Engineer: An exposed β-strand offers backbone hydrogen bonds, but a partner must also fit the greasy side chains and polar groups around it. That is the problem at this site on a CarD-like/TRCF RNAP-interacting domain-containing protein from a Chloroflexota bacterium.

The target, possibly one domain of the protein, is: MFTVGSKVVHPCYGAGTVVRIQDKSIGDTTHAYYVIDTVSRSMQLMVPVSGADDAGLRQVLNATVLREMLAACHEEPKEDEINSDLRARQTAMRELLKSGDVCEVVDVVRQLFYLNSMRPLGTVDRQLFDQGKELLAGELALSTGVDMLTAMQEVEDHLAVMLGEDSAEAEAAQ

The starting minibinder, 68 residues long, is: MSEEEAWELARRVVEEMKRFERVVGLEELEGVEISVRYDPETNEYVLFMLMKAPRDLFIIRRIRVPAN

Modelled complex:
């Protein structure tokens, strides 16, 4: 059960803050909803309180834990970790991004960063990559209290370590 | 509202629909409400989108576009 002020993550729409709990009538029944302002102030979600766990709504992780998970980006993926079947890989990655599991999102972003380092990503892979980075940066921003631009830069810094770059220099370059 | 402003608002709607498609799929869209109002205090148009997805998820976007 979350309260007003809770920092939460929706697996598809990312991190946000519960700003109120509101009743809404649908047909003959009234249900309570969490109203969530995502890290983008222009987007709100209304998630039924009774179905929030099933929808995958969870509390934002501690910054120390998030940074430990982001450190996985420092290692290149093994060649056999990346599925060579383009359509199967993209379908699987789409589902992993919706899982709400930070480790799985990091794996997707790590693999797509590696592929992008070898040649430019196609349209679908670019969208998956951007979505995954936004999910990670949004949660990091709320966990640490920094803005989205700063949090995204930290995500990029972790990825840049994979290529042997210093975080500060890679941040300035990207 | 100028034609250029109207096209920018429409572009923003299409962008959000594409995001919905990637995440949920357009066949899952149960309803959408779109409205625009003018905010004289900031000289902006405010685009409001309310999208309903299955299991009573509502997604609400408020997008501000400068007026000229």
């Amino acid at each position: 059960m979350f309260t007003v002020g809770s920092k939460v993550v929706h697996p598809c729409y990312g991190a946000g803050t519960v700003v109120r709990i509101q009743d809404k009538s649908i047909g003959d029944t009234t249900h309570a909803y969490y109203v969530i302002d995502t890290v983008s102030r222009s987007m709100q979600l209304m998630v039924p309180v009774s179905g929030a766990d099933d929808a995958g709504l969870r509390q934002v992780l501690n910054a120390t834990v998030l940074r430990e998970m982001l450190a996985a980006c420092h290692e290149e993926p093994k060649e056999d970790e990346i599925n060579s079947d383009l359509r199967a890989r993209q379908t699987a990655m789409r589902e992993l991004l919706k899982s709400g599991d930070v480790c799985e999102v990091v794996d997707v972003v790590r693999q797509l960063f590696y592929l992008n380092s070898m040649r430019p990503l196609g349209t679908v892979d670019r969208q998956l990559f951007d979505q995954g980075k936004e999910l990670l940066a949004g949660e990091l921003a709320l966990s640490t209290g920094v803005d989205m631009l700063t949090a995204m830069q930290e995500v990029e810094d972790h990825l840049a370590v994979m290529l042997g770059e210093d975080s500060a220099e890679a941040e300035a370059a990207q | 509202m100028s034609e250029e402003e109207a096209w920018e608002l429409a572009r923003r709607v299409v962008e959000e629909m594409k995001r919905f498609e990637r995440v949920v799929g357009l066949e899952e869209l149960e309803g959408v409400e779109i409205s625009v109002r003018y905010d004289p205090e900031t000289n902006e148009y405010v685009l409001f989108m309310l999208m309903k997805a299955p299991r009573d998820l509502f997604i609400i976007r408020r997008i501000r576009v400068p007026a000229n």

How do they meet?

Analyst: Every structure and effect on binding here is computed, not measured. The binder's third strand pairs with the target's, its F58, I60 and R62 making backbone hydrogen bonds to target M46, Q44 and S42. On the binder's first helix, R22 lies against target Q127, and V23 against target C12 and Y13. This design is our first reference, the running best against which each round is compared.

Engineer: Do E16→I and V23→L strengthen the binder's hold?

Analyst: No, predicted binding stays roughly where it was. Helix position 16 has no steady contact either way. V23 touches target C12 and Y13 and bonds to K98 through its backbone, whereas the longer leucine only grazes target R41 in a shifted pose. The contacts don't explain why this costs so little. Neither mutation is kept.

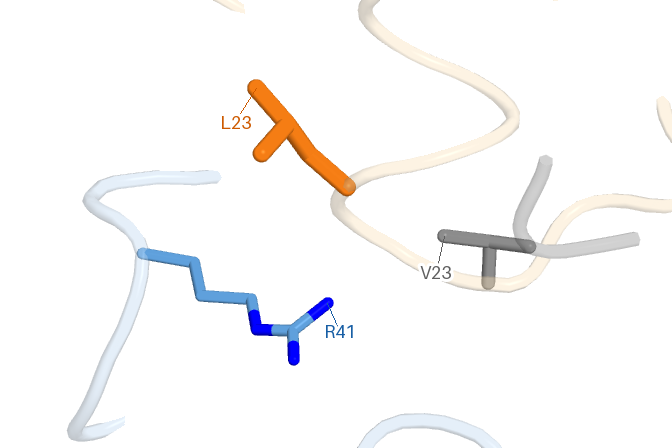
V23→L near target R41, with the old binder laid onto the new pose; the old side chain is gray, the new one orange and target residues blue. These views use one predicted model apiece and draw its polar contacts as dashes; the description keeps to bonds found in a majority of the models.

Engineer: Might the variant with R19→E and E21→V bind more poorly?

Analyst: No; binding should be similar, so the reference stands. R19 only brushes the target, while glutamate forms a salt bridge with target R41. Position 21 makes no lasting contact before or after. Two hydrogen bonds to target S42 disappear, perhaps offsetting the new charge pair.

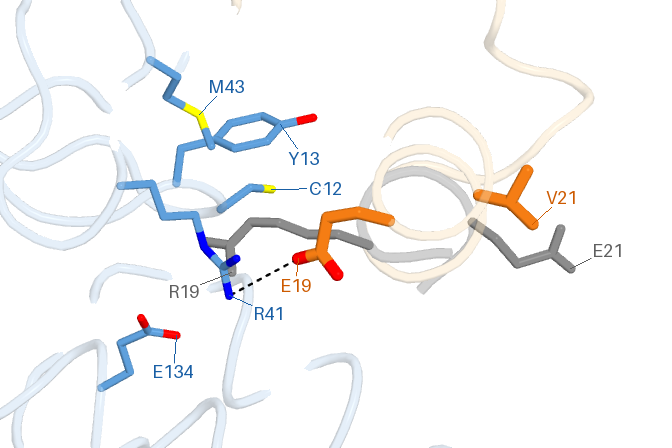
R19→E and E21→V, with target C12, Y13, R41 and M43.

Engineer: Do L57→Y and F58→I make the binder stickier?

Analyst: No, it is predicted to be less sticky. In the reference strand, L57 lightly touches the target and F58 lies across target K24, I26, Y33 and M46. The variant has no reliable placement. Losing the broad ring or crowding position 57 could be responsible.

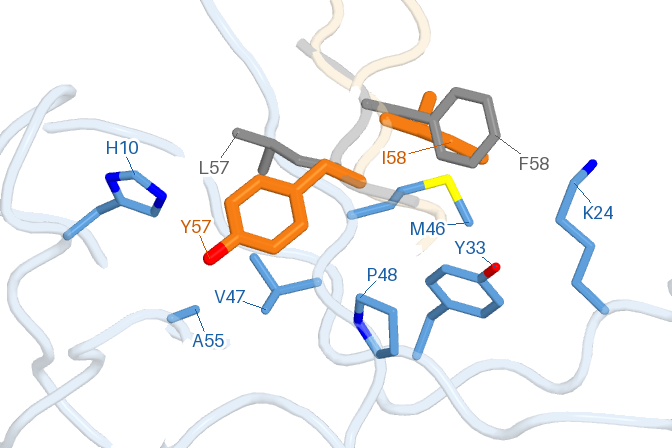
L57→Y and F58→I, with target H10, K24, Y33 and M46.

Engineer: Do D56→G and R62→E tighten the hold?

Analyst: No, modelled binding is about unchanged, and neither is adopted. Loop residue D56 rests against target I26 and Y33, while glycine hardly reaches that surface. Glutamate loses R62's hydrogen bonds to target S42 and Q44, suggesting that this end of the strand pairing contributes little.

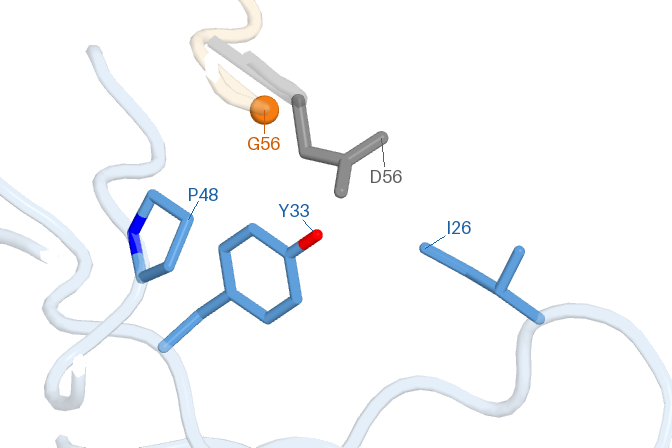
D56→G beside target I26, Y33 and P48.

Engineer: Would R19→K with D56→G be expected to bind more poorly?

Analyst: No; similar binding is expected, leaving the reference in place. Lysine keeps the charge but loses R19's faint contacts with target C12, Y13 and M43. Glycine again gives up the loop's packing. Binder F20 gains target Y13 as binder F58 loses target I26, possibly an even exchange.

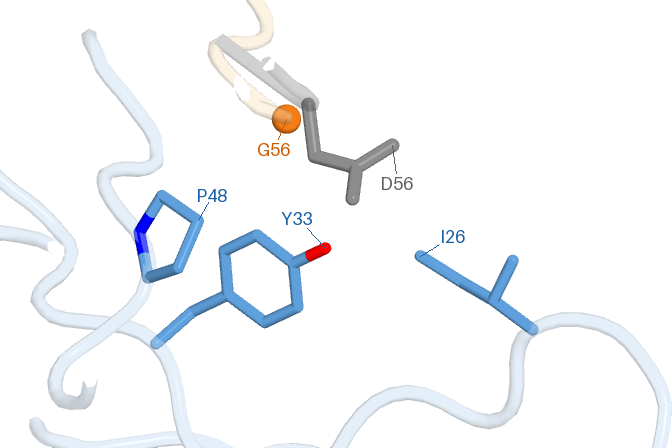
The binder's D56→G, with target I26, Y33 and P48.

Engineer: Is the binder stickier with E21→V and D56→G?

Analyst: No, about equally sticky in the prediction, so both are dropped. Valine finds no steady partner, and glycine just skims target Y33, M46 and P48. Binder R62's backbone bond to target S42 goes, along with some packing, and again looks dispensable.

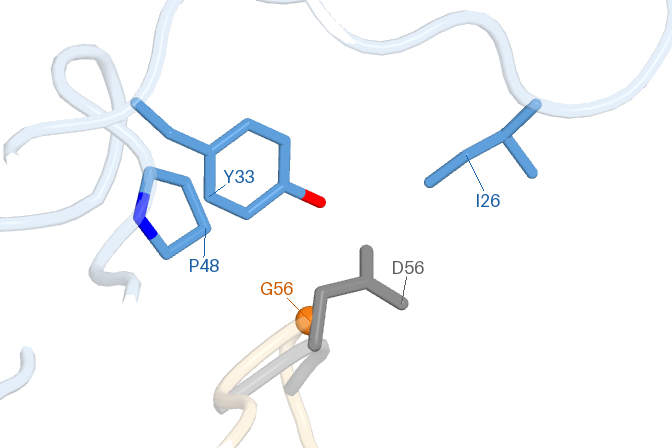
Target I26, Y33 and P48 around D56→G.

Engineer: Do R22→H and I60→F strengthen binding?

Analyst: No, predicted binding gets weaker. R22 normally leans on target Q127, and I60 sits against target Q44 and M46 within the paired strand. A rigid phenyl ring may fit badly there, but the variant's pose is uncertain and the histidine could also be to blame.

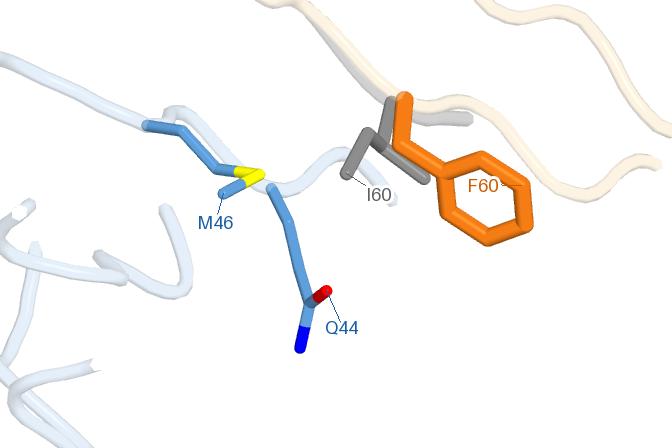
I60→F with target Q44 and M46.

Engineer: Might F58→L with I59→M bind more poorly?

Analyst: Yes, poorer binding is expected. F58 covers the patch around target Y33 and M46, while I59 meets target Y13, M43 and L45. Both replacements remain hydrophobic, yet no dependable pose emerges. Shape may matter: leucine lacks the flat ring, and methionine lacks the β-branching that favors strands.

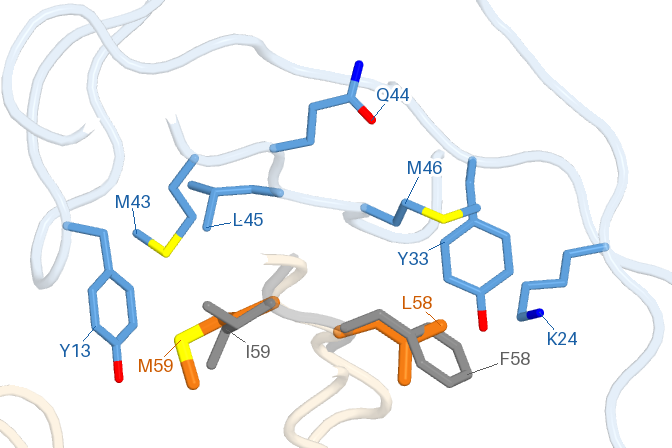
F58→L and I59→M among target Y13, Y33, M43, L45 and M46.

Engineer: Do R22→L and D56→P make it stickier?

Analyst: No, less sticky, as modelled. The original residues touch target Q127 and the I26/Y33 patch respectively, and their replacements cannot be placed with confidence. Proline restricts the backbone and might distort the loop leading into the strand, though its effect isn't separated from leucine's.

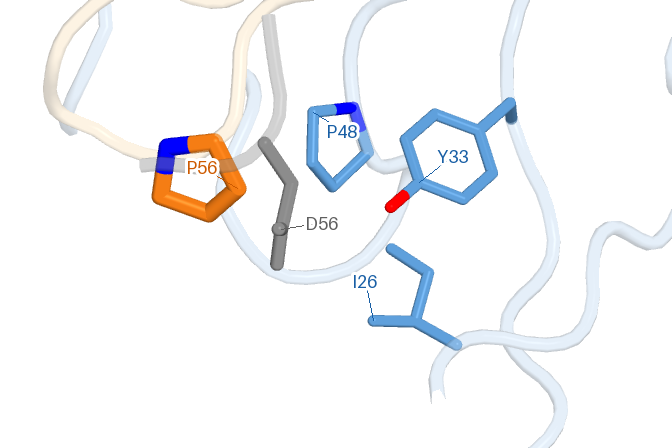
D56→P near target I26, Y33 and P48.

Engineer: Do D56→Y and L57→P improve the grip?

Analyst: No, computed binding weakens. It is unclear what becomes of D56's packing or L57's light contacts with target H10, Y13, M46 and V47, since the complex is poorly defined. Proline has no backbone NH and generally suits strands badly, so it may disturb the pairing next door.

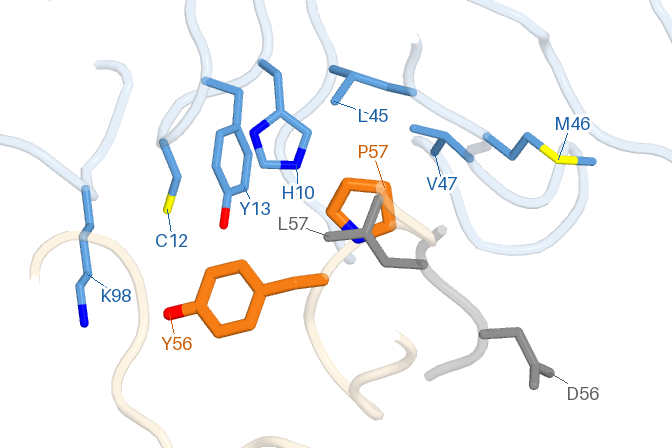
D56→Y and L57→P, with target H10, Y13, M46 and V47.

Engineer: Should R22→K with D56→G bind more poorly?

Analyst: No; predicted binding is similar, and the starting design remains the reference. Lysine only grazes target Q127, where arginine rests firmly, and glycine again loosens the loop's contact. Neither piece of packing seems essential.

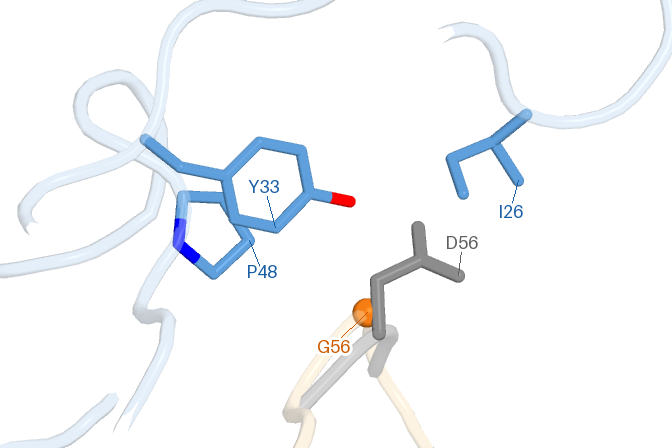
D56→G alongside target I26, Y33 and P48.

Engineer: Do D56→G and R61→M make the binder stickier?

Analyst: Yes, it is predicted to be far stickier, and both mutations enter the new reference. On the strand, R61 hydrogen-bonds to target S42 and touches S42 and M43; methionine keeps only M43. The pose shifts, so binder F20 meets target Q131 and binder E21 bonds to target Y13. Binder V23 leaves target C12 and Y13, and its backbone bonds to target R94.

Glycine still makes only glancing contacts and has appeared in four neutral rounds, so methionine is the likelier cause, although it is never tried alone. An uncharged, flexible chain plausibly suits the greasy target M43 and lets the helix resettle.

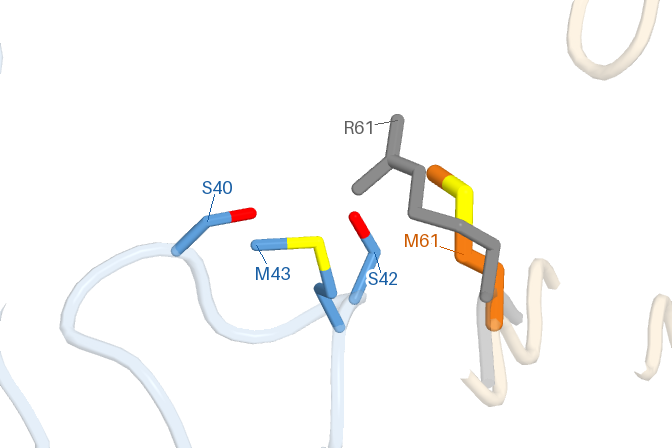
R61→M beside target S40, S42 and M43.

Engineer: Do F20→H and L26→D strengthen that hold?

Analyst: No, modelled binding gets weaker. Histidine trades F20's packing against target Q131 for hydrogen bonds to R41 and Q131. In the loop after the helix, L26 covers target C12, Y13 and K98, whereas aspartate scarcely reaches K98. The new bonds may not repay the lost hydrophobic cover.

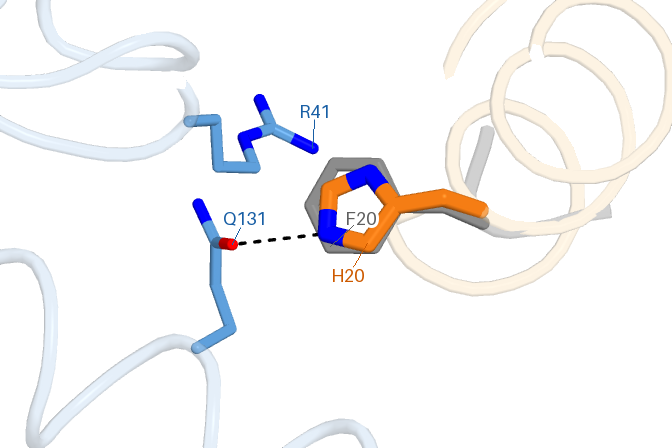
F20→H with target R41 and Q131.

Engineer: Might I59→F with R62→Y bind more poorly?

Analyst: Yes, far poorer binding is expected. Phenylalanine touches the same target Y13, M43 and L45 as isoleucine, while tyrosine loses R62's backbone bond to target S42. Packing even increases elsewhere, so the contacts don't readily explain the drop. That bond seemed dispensable in the earlier pose, which casts some suspicion on the ring's bulk at 59.

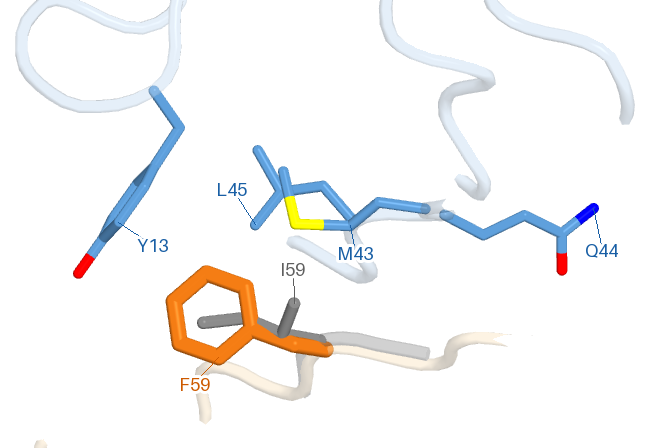
I59→F among target Y13, M43, Q44 and L45.

Engineer: Do M17→Q and E21→N make it stickier?

Analyst: Yes, stickier by prediction, and both helix mutations join the reference. Glutamine brushes target Y13 and M43 as methionine does, and asparagine keeps glutamate's hydrogen bond to target Y13. Binder V24 and F58 each lose a contact, so the contacts don't account for the gain. A shorter, neutral partner may suit that tyrosine, but either mutation could be responsible.

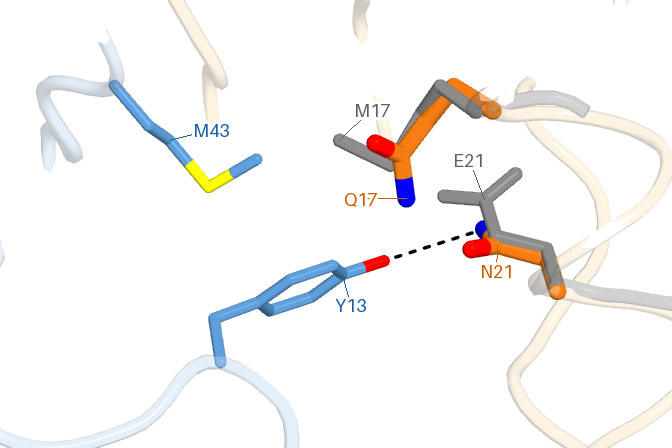
M17→Q and E21→N near target Y13 and M43.

Engineer: Do L57→K and F58→H strengthen binding?

Analyst: No, predicted binding is far weaker, with no trustworthy pose. In the reference, L57 rests on target Y13, and F58 on target K24, Y33 and M46. A charge and a smaller, polar ring probably suit these largely nonpolar contacts poorly.

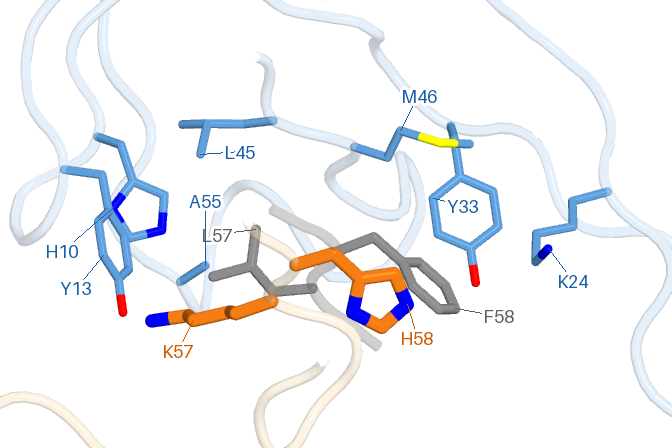
L57→K and F58→H, with the variant laid onto the earlier design's pose, near target Y13, K24, Y33 and M46.

Engineer: Would V23→I with G56→Y bind more poorly?

Analyst: No; binding should be similar, and neither is retained. Isoleucine preserves valine's backbone bond to target R94 and its packing against V124 and Q127. Tyrosine reaches target I26 and Y33 with no evident benefit, again suggesting that contact from this loop position matters little.

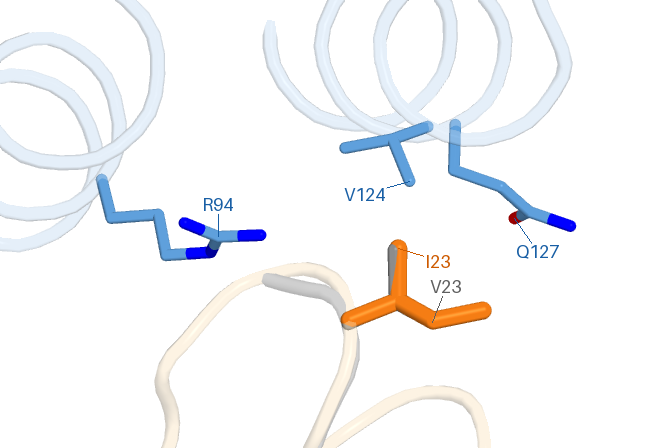
V23→I with target R94, V124 and Q127.

Engineer: Do Q17→N and I59→K make the binder stickier?

Analyst: No, it is predicted to be far less sticky. Asparagine loses glutamine's faint contacts with target Y13 and M43. Lysine lies against target Y13, M43 and L45, just like isoleucine, but brings a charge into a hydrophobic patch. The cost of stripping water from it is the likelier explanation.

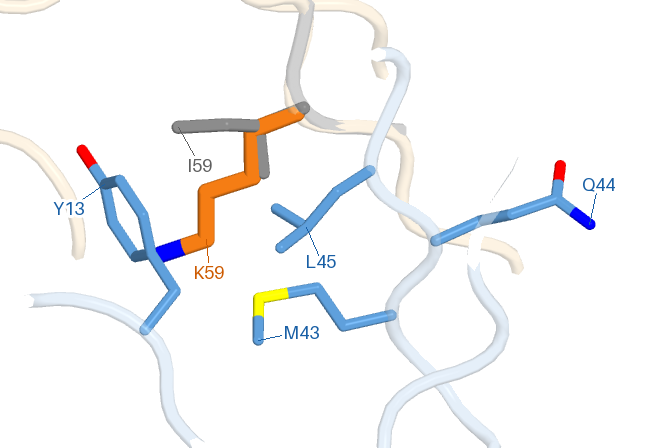
I59→K among target Y13, M43, Q44 and L45.

Engineer: Which design is best overall?

Analyst: The one carrying M17→Q, E21→N, D56→G and R61→M. Its interface is confidently modelled, and its predicted binding is far better than the start's.

Its sequence is: MSEEEAWELARRVVEEQKRFNRVVGLEELEGVEISVRYDPETNEYVLFMLMKAPRGLFIIMRIRVPAN

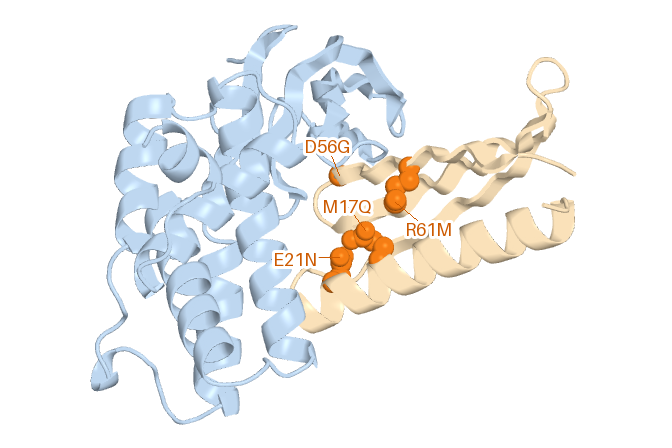
The whole final complex, with the target pale blue, the binder pale orange and the side chains that differ from the start as orange spheres.

Engineer: So what does this target want from a binder?

Analyst: The predictions favor a hydrophobic strand, paired through the backbones of binder F58 and I60 to target M46 and Q44. They favor leucine at 57 against target Y13, phenylalanine at 58 over target Y33 and M46, isoleucines at 59 and 60, and methionine at 61 against target M43. Alongside it, the preferred design offers target Y13 a hydrogen bond from N21 and nonpolar cover from L26. Binder F20, V23 and V24 lie against the helical surface around target Q127, while the binder's backbone bonds to target R94 and K98.

Binder positions 19, 23 and 56 tolerate some variety. Because the mutations come in pairs, individual preferences remain inferences, but the predictions argue against proline at the strand's entrance, replacing F58, aromatic bulk at 59 or 60, and charge at 26, 57 or 59.